# Designing an antibody Fv against a ParE toxin

The target is the ParE toxin of the parDE type II toxin-antitoxin system from Algoriphagus.

Target sequence: MEFVWTYNASEEYIQILEYLEKKWSLRVANKFVQDVDEKLELLLTNYYTFQKVEEKKVQKFLINKHITLFYLVEGKKIVLLHFWNNSQDPNKLSL

Starting Fv, numbered sequentially along each chain: VH: EVQLVESGGGLVKPGGSLKLSCAASGFNIEDYAMSWVRQTPEKRLEWVAMIAPLTGDTYYPDSVKGRFTISRDNAKNTLYLQMSSLRSEDTAMYYCARAMYPYYFDYWGQGTLVTVSA VL: DIQMTQSPASQSASLGESVTITCLASQTIDKYLAWYQQKPGKSPQLLIYAASKLADGVPSRFSGSGSGTKFSFKISSLQAEDFVSYYCQQSYDYPLTFGGGTKLEIK

Co-folded model of the target and the binder:
Amino acid sequence: MEFVWTYNASEEYIQILEYLEKKWSLRVANKFVQDVDEKLELLLTNYYTFQKVEEKKVQKFLINKHITLFYLVEGKKIVLLHFWNNSQDPNKLSL
Amino acid sequence: EVQLVESGGGLVKPGGSLKLSCAASGFNIEDYAMSWVRQTPEKRLEWVAMIAPLTGDTYYPDSVKGRFTISRDNAKNTLYLQMSSLRSEDTAMYYCARAMYPYYFDYWGQGTLVTVSA
Amino acid sequence: DIQMTQSPASQSASLGESVTITCLASQTIDKYLAWYQQKPGKSPQLLIYAASKLADGVPSRFSGSGSGTKFSFKISSLQAEDFVSYYCQQSYDYPLTFGGGTKLEIK
Repeated sequence: MEFVWTYNASEEYIQILEYLEKKWSLRVANKFVQDVDEKLELLLTNYYTFQKVEEKKVQKFLINKHITLFYLVEGKKIVLLHFWNNSQDPNKLSL
Repeated sequence: EVQLVESGGGLVKPGGSLKLSCAASGFNIEDYAMSWVRQTPEKRLEWVAMIAPLTGDTYYPDSVKGRFTISRDNAKNTLYLQMSSLRSEDTAMYYCARAMYPYYFDYWGQGTLVTVSA
Repeated sequence: DIQMTQSPASQSASLGESVTITCLASQTIDKYLAWYQQKPGKSPQLLIYAASKLADGVPSRFSGSGSGTKFSFKISSLQAEDFVSYYCQQSYDYPLTFGGGTKLEIK
């Protein structure tokens, strides 16, 4: 099982990091990296625990209070679609 | 292949100015954080500047803040370091480096020597 | 600022031996530590990032460990080309800071 980062997810991830680094500190940005790594490990653990996973259906997973990960499962791949700021207008989310 | 080639080093008197260039090839500098790191005659490595890829936000240690400016020309794929109010302690080999988050330096240029002496 | 205290400053060893170099951080840096090798007259080269992850193409005789404030770098089965200088670097917070370096010399 492997993670595949779409262009949108990768760009949004870097945008969040640069925002946190500028607005708060490098340390806060590094905390977000750690939060994402921990949650991705949980996704893998949940996948290996359950036999049944909905293929190609967009799912969401809370990274922290502010950021939601949108993803889907396709075969042996977990495809990362978006890192979404929860305070944004939900109508701007394109899935 | 990734390459970083610095130029513009030389001998400068205290209080003087110098602009370093770093030509990048094998990747687009707009996609990566880019940095200048210097090595003193005592072989100490010191980070001196960072520029973020998406926003172009810049960061400096207190020792050079207000005197050094990192910039880039994405069309020329070139990174710059404008140095002013130079001091003898700025004497060092200056390296251009590509940074990966969380900010380790995966590619370095060969360096360009800056000597600040009366 | 986060100070990195690297030890020893120099070390002698023989081919085939193992050596360990240590970096101590003045405050926690989690795992945000990198190790570099620098050959005479050349720029530094990345060996290890995130305390323990080998960079692409780095031989497995190099390893790193640690978290928090104490970090170790080990070279197993020393080769002739390994007798050069090594530096650690933290990226936990600005300013980014390096250890003072370790020069490894052949006995």

All structures and binding effects described here are computed predictions, not measurements.

## The heavy-chain loops at target Glu18 and Glu21

Round 1. Following VH Pro53→Lys, the binder is predicted to hold the target more tightly. The proline, in CDR-H2, rests against target Glu18, whereas the lysine hydrogen-bonds to that glutamate through its backbone. Proline has no amide hydrogen to donate, so supplying one probably helps, and a positive charge suits this acidic helix. Although VH Thr55 loses its packing against Glu18, the variant becomes the template, the best design so far and the basis for further mutations.

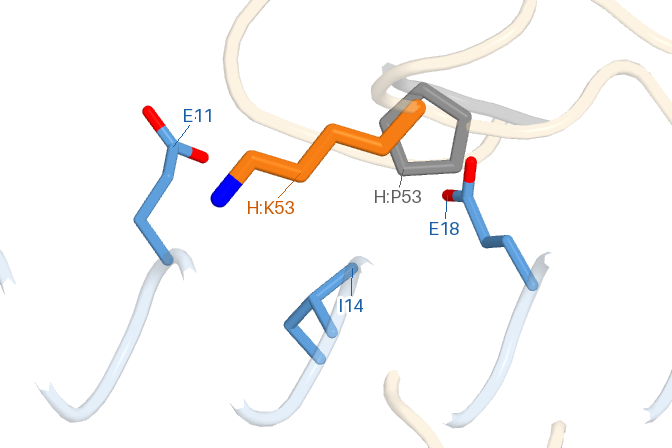
VH Pro53→Lys near target Glu11, Ile14 and Glu18, with the old side chain in gray, the new one in orange and target residues in blue. These views use one predicted model apiece and draw its polar contacts as dashes; only those that persist from model to model count as bonds in the text.

Round 2. As far as predicted binding goes, VH Tyr103→Arg + VL Tyr92→Trp + VL Tyr94→Arg is neutral. Both arginines turn a tyrosine's hydrogen bond with target Glu21 into a salt bridge while staying against Leu26. The tryptophan, in CDR-L3, extends its packing from target Arg27 to Asn30 and Lys31. The added contacts bring no net gain, and the template is unchanged.

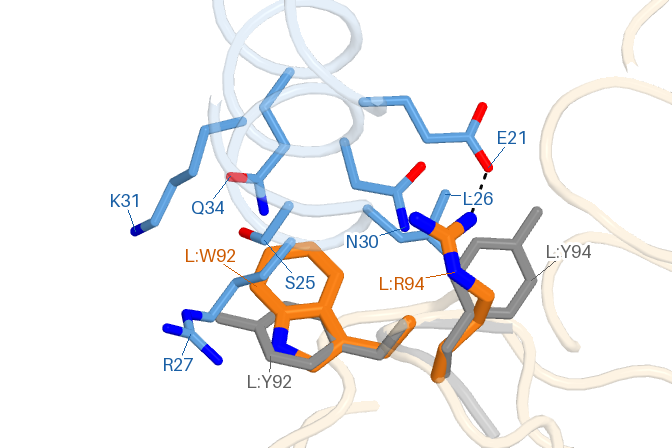
VL Tyr92→Trp and VL Tyr94→Arg with target Glu21, Leu26, Arg27, Asn30 and Lys31.

Round 3. Consider VH Tyr59→Ala, which tends to worsen modelled binding. The tyrosine ring in CDR-H2 lies against target Glu21, but alanine makes no lasting contact with the target. A methyl group may be too small to fill this spot, and the tyrosine stays.

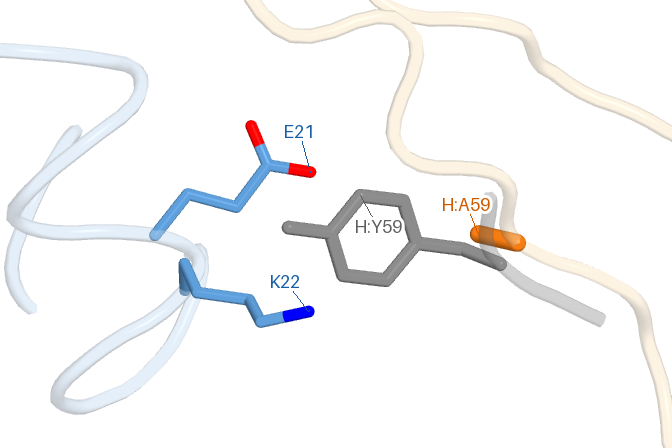
VH Tyr59→Ala beside target Glu21 and Lys22.

Round 4. The likely effect of VH Tyr103→Arg alone is that binding gets neither stronger nor weaker. This CDR-H3 position again gains a salt bridge with target Glu21 and keeps touching Leu26. However, the ring's packing against Glu21 disappears, as does the contact between VH Tyr101 and target Val33. Gains and losses plausibly cancel, and the mutation is set aside.

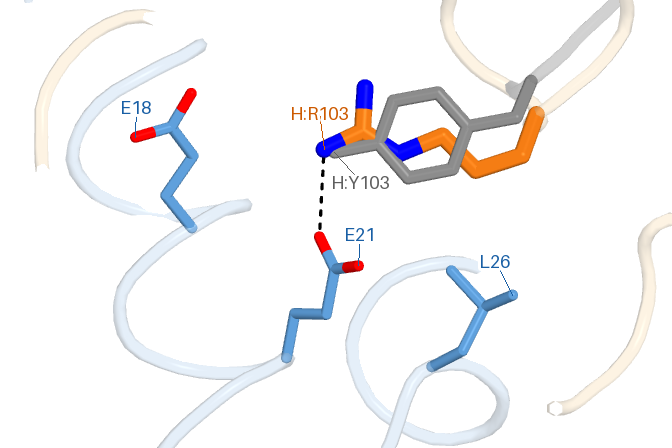
VH Tyr103→Arg with target Glu18, Glu21 and Leu26.

Round 5. According to the prediction, the VH Tyr101→Arg variant binds better than the template. The tyrosine, also in CDR-H3, covers target Leu17, Leu26 and Val33 and hydrogen-bonds to Glu21. Arginine keeps the Leu17 contact and forms a salt bridge with Glu21, while VH Thr55 settles against target Glu18 and VH Tyr59 engages target Lys22. Arginine's hydrocarbon stem and charged tip seem well matched to a leucine lying beside a glutamate. This variant becomes the template.

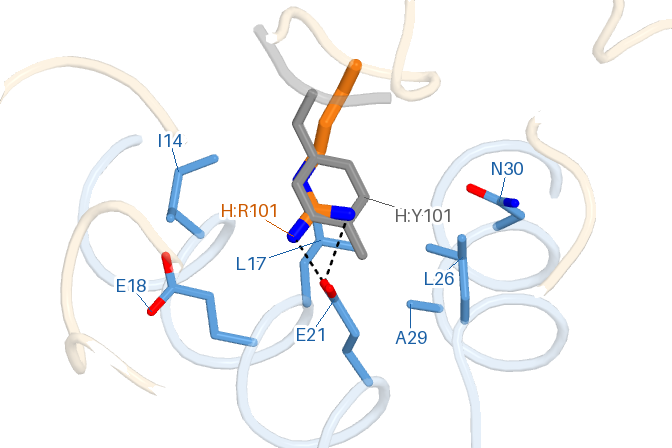
VH Tyr101→Arg among target Leu17, Glu18, Glu21 and Leu26.

## Contacts from target Glu18 to Asn30

Round 6. If VL Asp93→Asn is tested, it should come out level with the template. Either residue at this CDR-L3 position hydrogen-bonds to the backbone of target Leu26 and Arg27 and leans on Arg27. The negative charge therefore appears dispensable, but removing it offers nothing, so Asp93 remains.

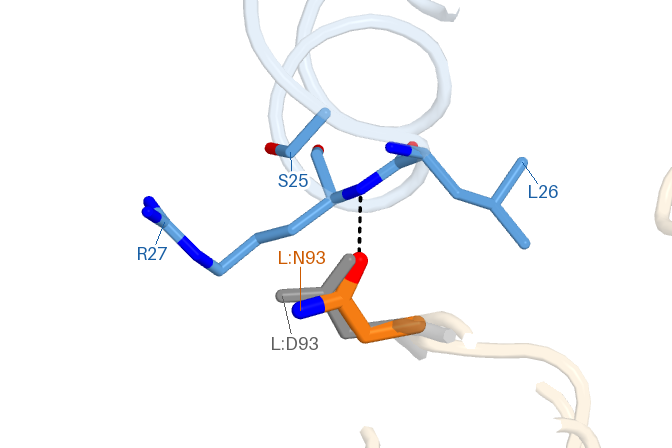
VL Asp93→Asn next to target Ser25, Leu26 and Arg27.

Round 7. Following VH Tyr59→Phe, the binder is expected to bind as tightly as the template. Removing the hydroxyl removes a hydrogen bond to the backbone of target Lys22, while the ring still lies along Glu21 and Lys22. That bond evidently contributes little, and the template stands.

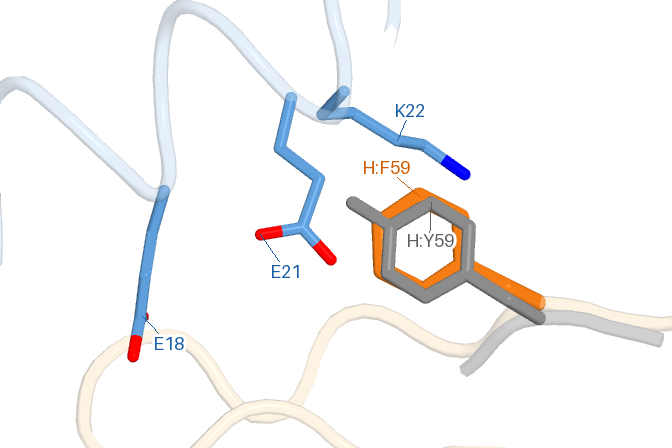
VH Tyr59→Phe with target Glu21 and Lys22.

Round 8. For predicted binding, VH Pro102→Asn + VL Tyr32→Met + VL Asp93→Leu is severely detrimental. In the template, VH Pro102 grazes target Asn30, VL Tyr32 in CDR-L1 rests on Asn30 and hydrogen-bonds to its backbone, and VL Asp93 bonds to the backbone of target Leu26 and Arg27. The variant cannot be placed reliably on the target, so its contacts are unknown. A looser CDR-H3, a missing ring or lost polar bonds could each be responsible. All three mutations are discarded.

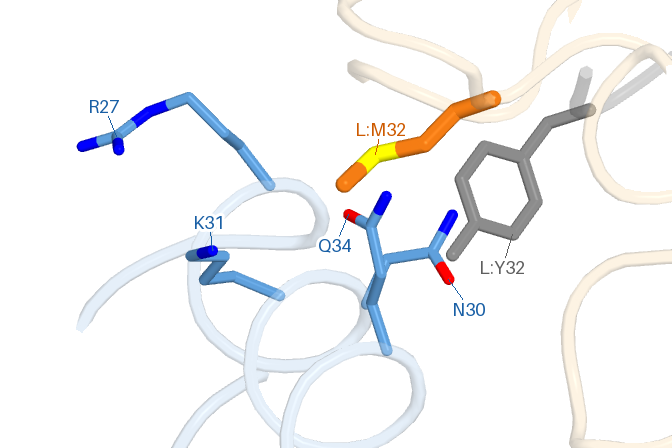
VL Tyr32→Met near target Arg27, Asn30, Lys31 and Gln34.

Round 9. Consider VH Ala52→Arg, which greatly worsens binding in the model. The alanine, in CDR-H2, sits against target Glu18. Arginine adds a hydrogen bond to the Glu18 backbone and a salt bridge with Glu21, and VH Asp57 pairs with target Lys22. Yet VH Tyr59 loses its packing with target Lys22, VL Tyr94 its packing with target Glu21, and VL Asp30 its hydrogen bond to target Gln34. Losses across both chains suggest that the long side chain crowds the site and shifts the Fv. Alanine is retained.

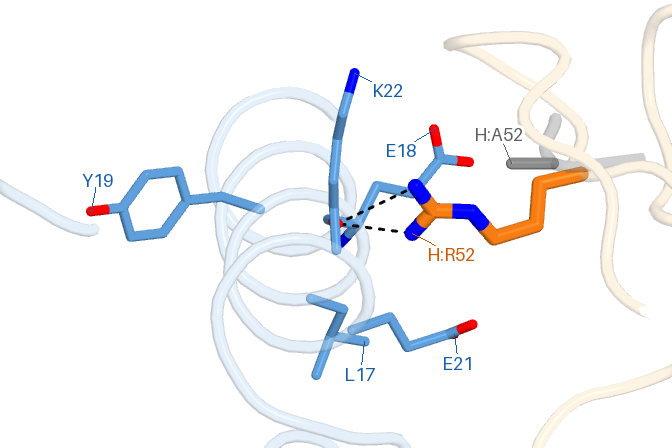
VH Ala52→Arg with target Leu17, Glu18, Glu21 and Lys22.

## CDR-H2 and CDR-L1 at the edges of the site

Round 10. The likely effect of VH Leu54→Ile + VL Tyr32→Phe + VL Tyr92→Val is that binding gets stronger. Like leucine, VH Ile54 nestles against target Ile14, Gln15 and Glu18 and bonds to Glu18 through its backbone. VL Phe32 gives up the hydrogen bond to the target Asn30 backbone but spans Asn30 and Gln34. VL Val92 preserves the tyrosine's packing with target Arg27 and its backbone bonds to Arg27 and Asn30.

Elsewhere, VH Lys53 forms a salt bridge with target Glu11, and VL Gln27 and Thr28 hydrogen-bond to target Arg27. VL Asp93 loses its bonds to the target backbone, and VH Thr55 its packing with target Glu18. The Fv may be seated slightly differently, but no single mutation can be credited. All three enter the template.

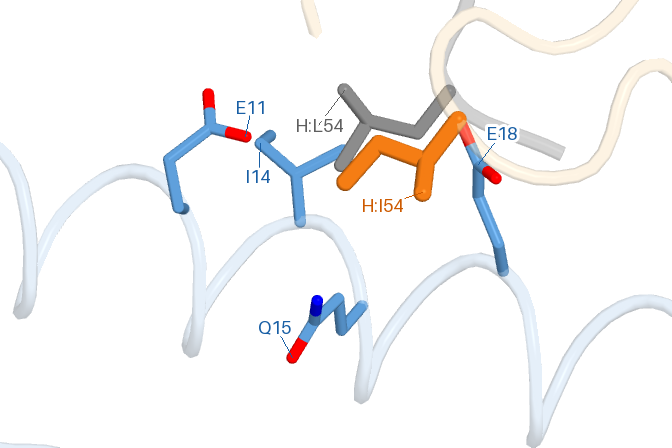
VH Leu54→Ile with target Glu11, Ile14, Gln15 and Glu18.

Round 11. According to the prediction, the VL Phe32→Leu variant binds no differently from the template. Leucine keeps the contact with target Asn30, though both it and VL Asp30 lose touch with target Gln34, while VH Ile54 reaches target Glu11. An aromatic ring does not appear essential here. Without a gain, Phe32 stays.

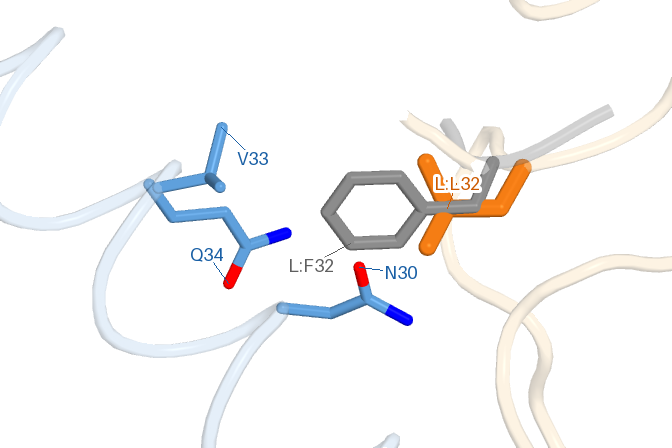
VL Phe32→Leu beside target Asn30, Val33 and Gln34.

Round 12. If VH Tyr59→Thr is tested, it should finish level with the template. Threonine only brushes target Glu21, where the ring lay against it. The contacts do not explain why threonine is tolerated when alanine, on an earlier template, was not. Tyrosine is kept.

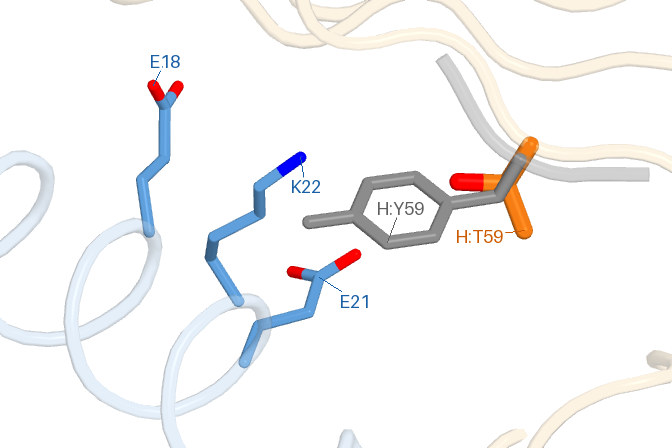
VH Tyr59→Thr near target Glu21 and Lys22.

Round 13. Following VH Thr55→Asn + VH Tyr59→Arg + VL Thr28→Gln, predicted binding is about as tight as before. VH Asn55 keeps the backbone bond to target Glu18 but trades the side-chain bond for packing. VH Arg59 hydrogen-bonds to the backbone of target Glu21 in place of the ring contact. VL Gln28 preserves its backbone bond to target Arg27, which now also pairs with VL Asp93. Bonds made by the main chain can survive a change of side chain, which may explain some of this tolerance. None of the mutations is adopted.

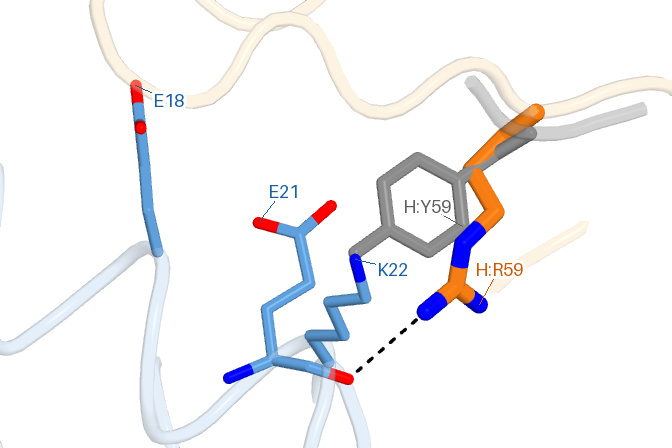
VH Tyr59→Arg with target Glu18, Glu21 and Lys22.

Round 14. As far as computed binding goes, VH Thr55→Ile + VL Asp30→Tyr + VL Phe32→Tyr is detrimental. VH Ile55 retains the backbone bond to target Glu18 but puts a nonpolar group against it where a hydroxyl bonded. VL Tyr30 touches target Gln34, as the aspartate did, and VL Tyr32 regains the bond to the target Asn30 backbone. VL Asp93 again pairs with target Arg27. Extra bulk at either edge could be the cause, but the contacts identify no culprit. The template is unchanged.

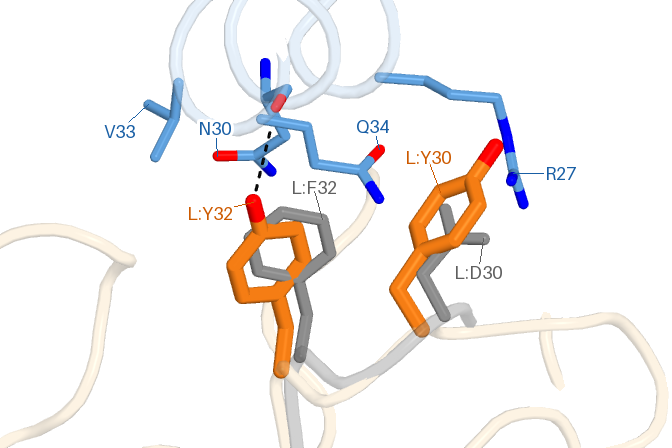
VL Phe32→Tyr and VL Asp30→Tyr with target Arg27, Asn30 and Gln34.

## CDR-L3 and the tip of CDR-H2

Round 15. Consider VL Tyr94→His, which tends to leave predicted binding alone. Histidine reproduces the tyrosine's hydrogen bond to target Glu21 and its packing with Glu21 and Leu26, as a smaller polar ring reasonably can. VL Asp93 also recovers a bond to the target Arg27 backbone. The template keeps tyrosine.

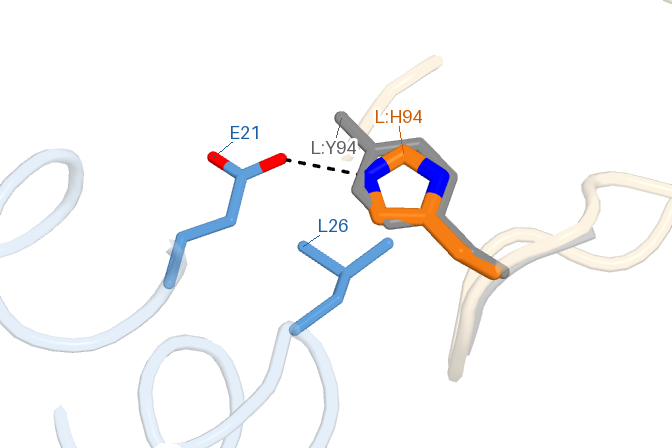
VL Tyr94→His with target Glu21 and Leu26.

Round 16. VL Tyr94→Asp is likely to make binding neither stronger nor weaker. Aspartate loses the contacts with target Glu21 and only skims Leu26, while VL Asp93 gains a salt bridge with target Arg27. That bridge may compensate, or position 94 may simply matter less than its contacts suggest. The mutation is not carried forward.

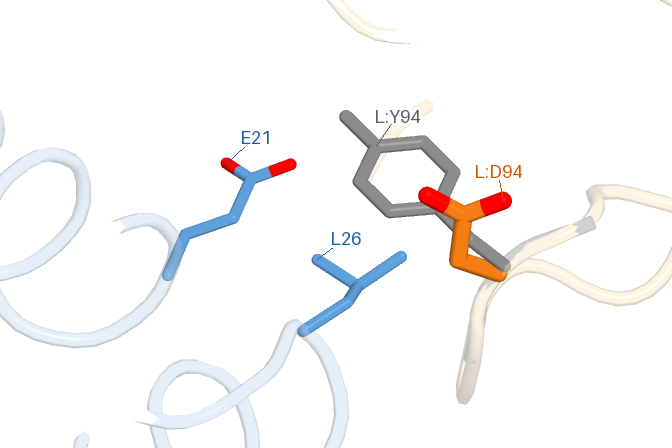
VL Tyr94→Asp near target Glu21 and Leu26.

Round 17. According to the prediction, the VH Ile54→Arg + VL Ser91→Glu + VL Leu96→Phe variant binds far worse than the template. VH Arg54 keeps the Gln15 contact and its backbone bond to Glu18 on the target, but no longer packs with Ile14 or Glu18. VL Glu91 loses serine's backbone bond to target Asn30, and VL Val92 loses its main-chain pairing with target Arg27. VL Phe96 makes fuller contact with target Leu26, and VL Asp93 pairs with Arg27. Uncovering Ile14 and distorting CDR-L3 are both plausible causes, and the set is rejected.

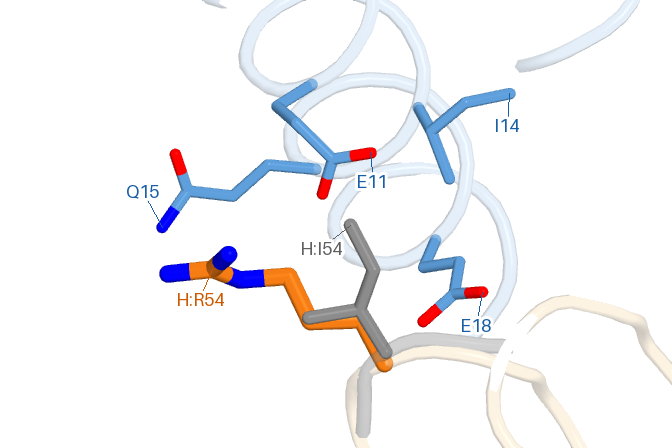
VH Ile54→Arg with target Glu11, Ile14, Gln15 and Glu18.

Round 18. If VH Thr55→Ala is tested, it should come out even with the template. The hydroxyl's bond to target Glu18 disappears, the backbone bond persists, and VH Asp57 gains a salt bridge with target Lys22. The main chain seems to do the important work at this position. Threonine remains.

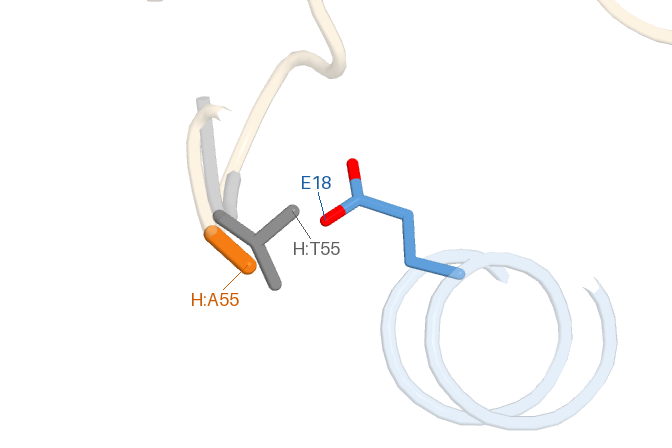
VH Thr55→Ala beside target Glu18.

## What the target wants from a binder

The best design overall is the template from round 10, carrying VH Pro53→Lys + VH Leu54→Ile + VH Tyr101→Arg + VL Tyr32→Phe + VL Tyr92→Val. It is predicted to bind far better than the starting Fv, with a confidently modelled interface.

Final Fv: VH: EVQLVESGGGLVKPGGSLKLSCAASGFNIEDYAMSWVRQTPEKRLEWVAMIAKITGDTYYPDSVKGRFTISRDNAKNTLYLQMSSLRSEDTAMYYCARAMRPYYFDYWGQGTLVTVSA VL: DIQMTQSPASQSASLGESVTITCLASQTIDKFLAWYQQKPGKSPQLLIYAASKLADGVPSRFSGSGSGTKFSFKISSLQAEDFVSYYCQQSVDYPLTFGGGTKLEIK

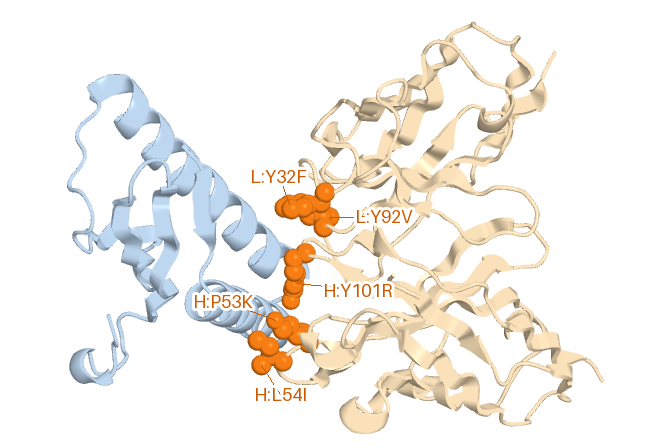
The whole final complex, with the target in pale blue, the binder in pale orange and the side chains that differ from the start as orange spheres.

At target Glu18, the predictions favor backbone hydrogen bonds from VH 53 to 55. The preferred loop has a small residue at VH 52, lysine at VH 53 within reach of target Glu11, and a branched hydrophobic residue at VH 54 against target Ile14. At target Glu21, they favor arginine at VH 101, lying along target Leu17, with tyrosine or arginine at VH 103 covering target Leu26.

At target Arg27 and Asn30, they favor intact backbone bonds from VL 91 and 92, supplied by serine and valine in the best design, and phenylalanine or leucine at VL 32. The side chains at VH 55, VH 59 and VL 94 allow more freedom, although alanine at VH 59 is disfavored.

The predictions argue against a long side chain at VH 52 and, less specifically, against combinations that uncover target Ile14, add bulk at the edges or disturb the loops around target Asn30. They also give no reason to pursue salt bridges for their own sake: arginine reaches target Glu21 from VH 101, 103 and 52, yet modelled binding improves at the first, is unchanged at the second and falls sharply at the third.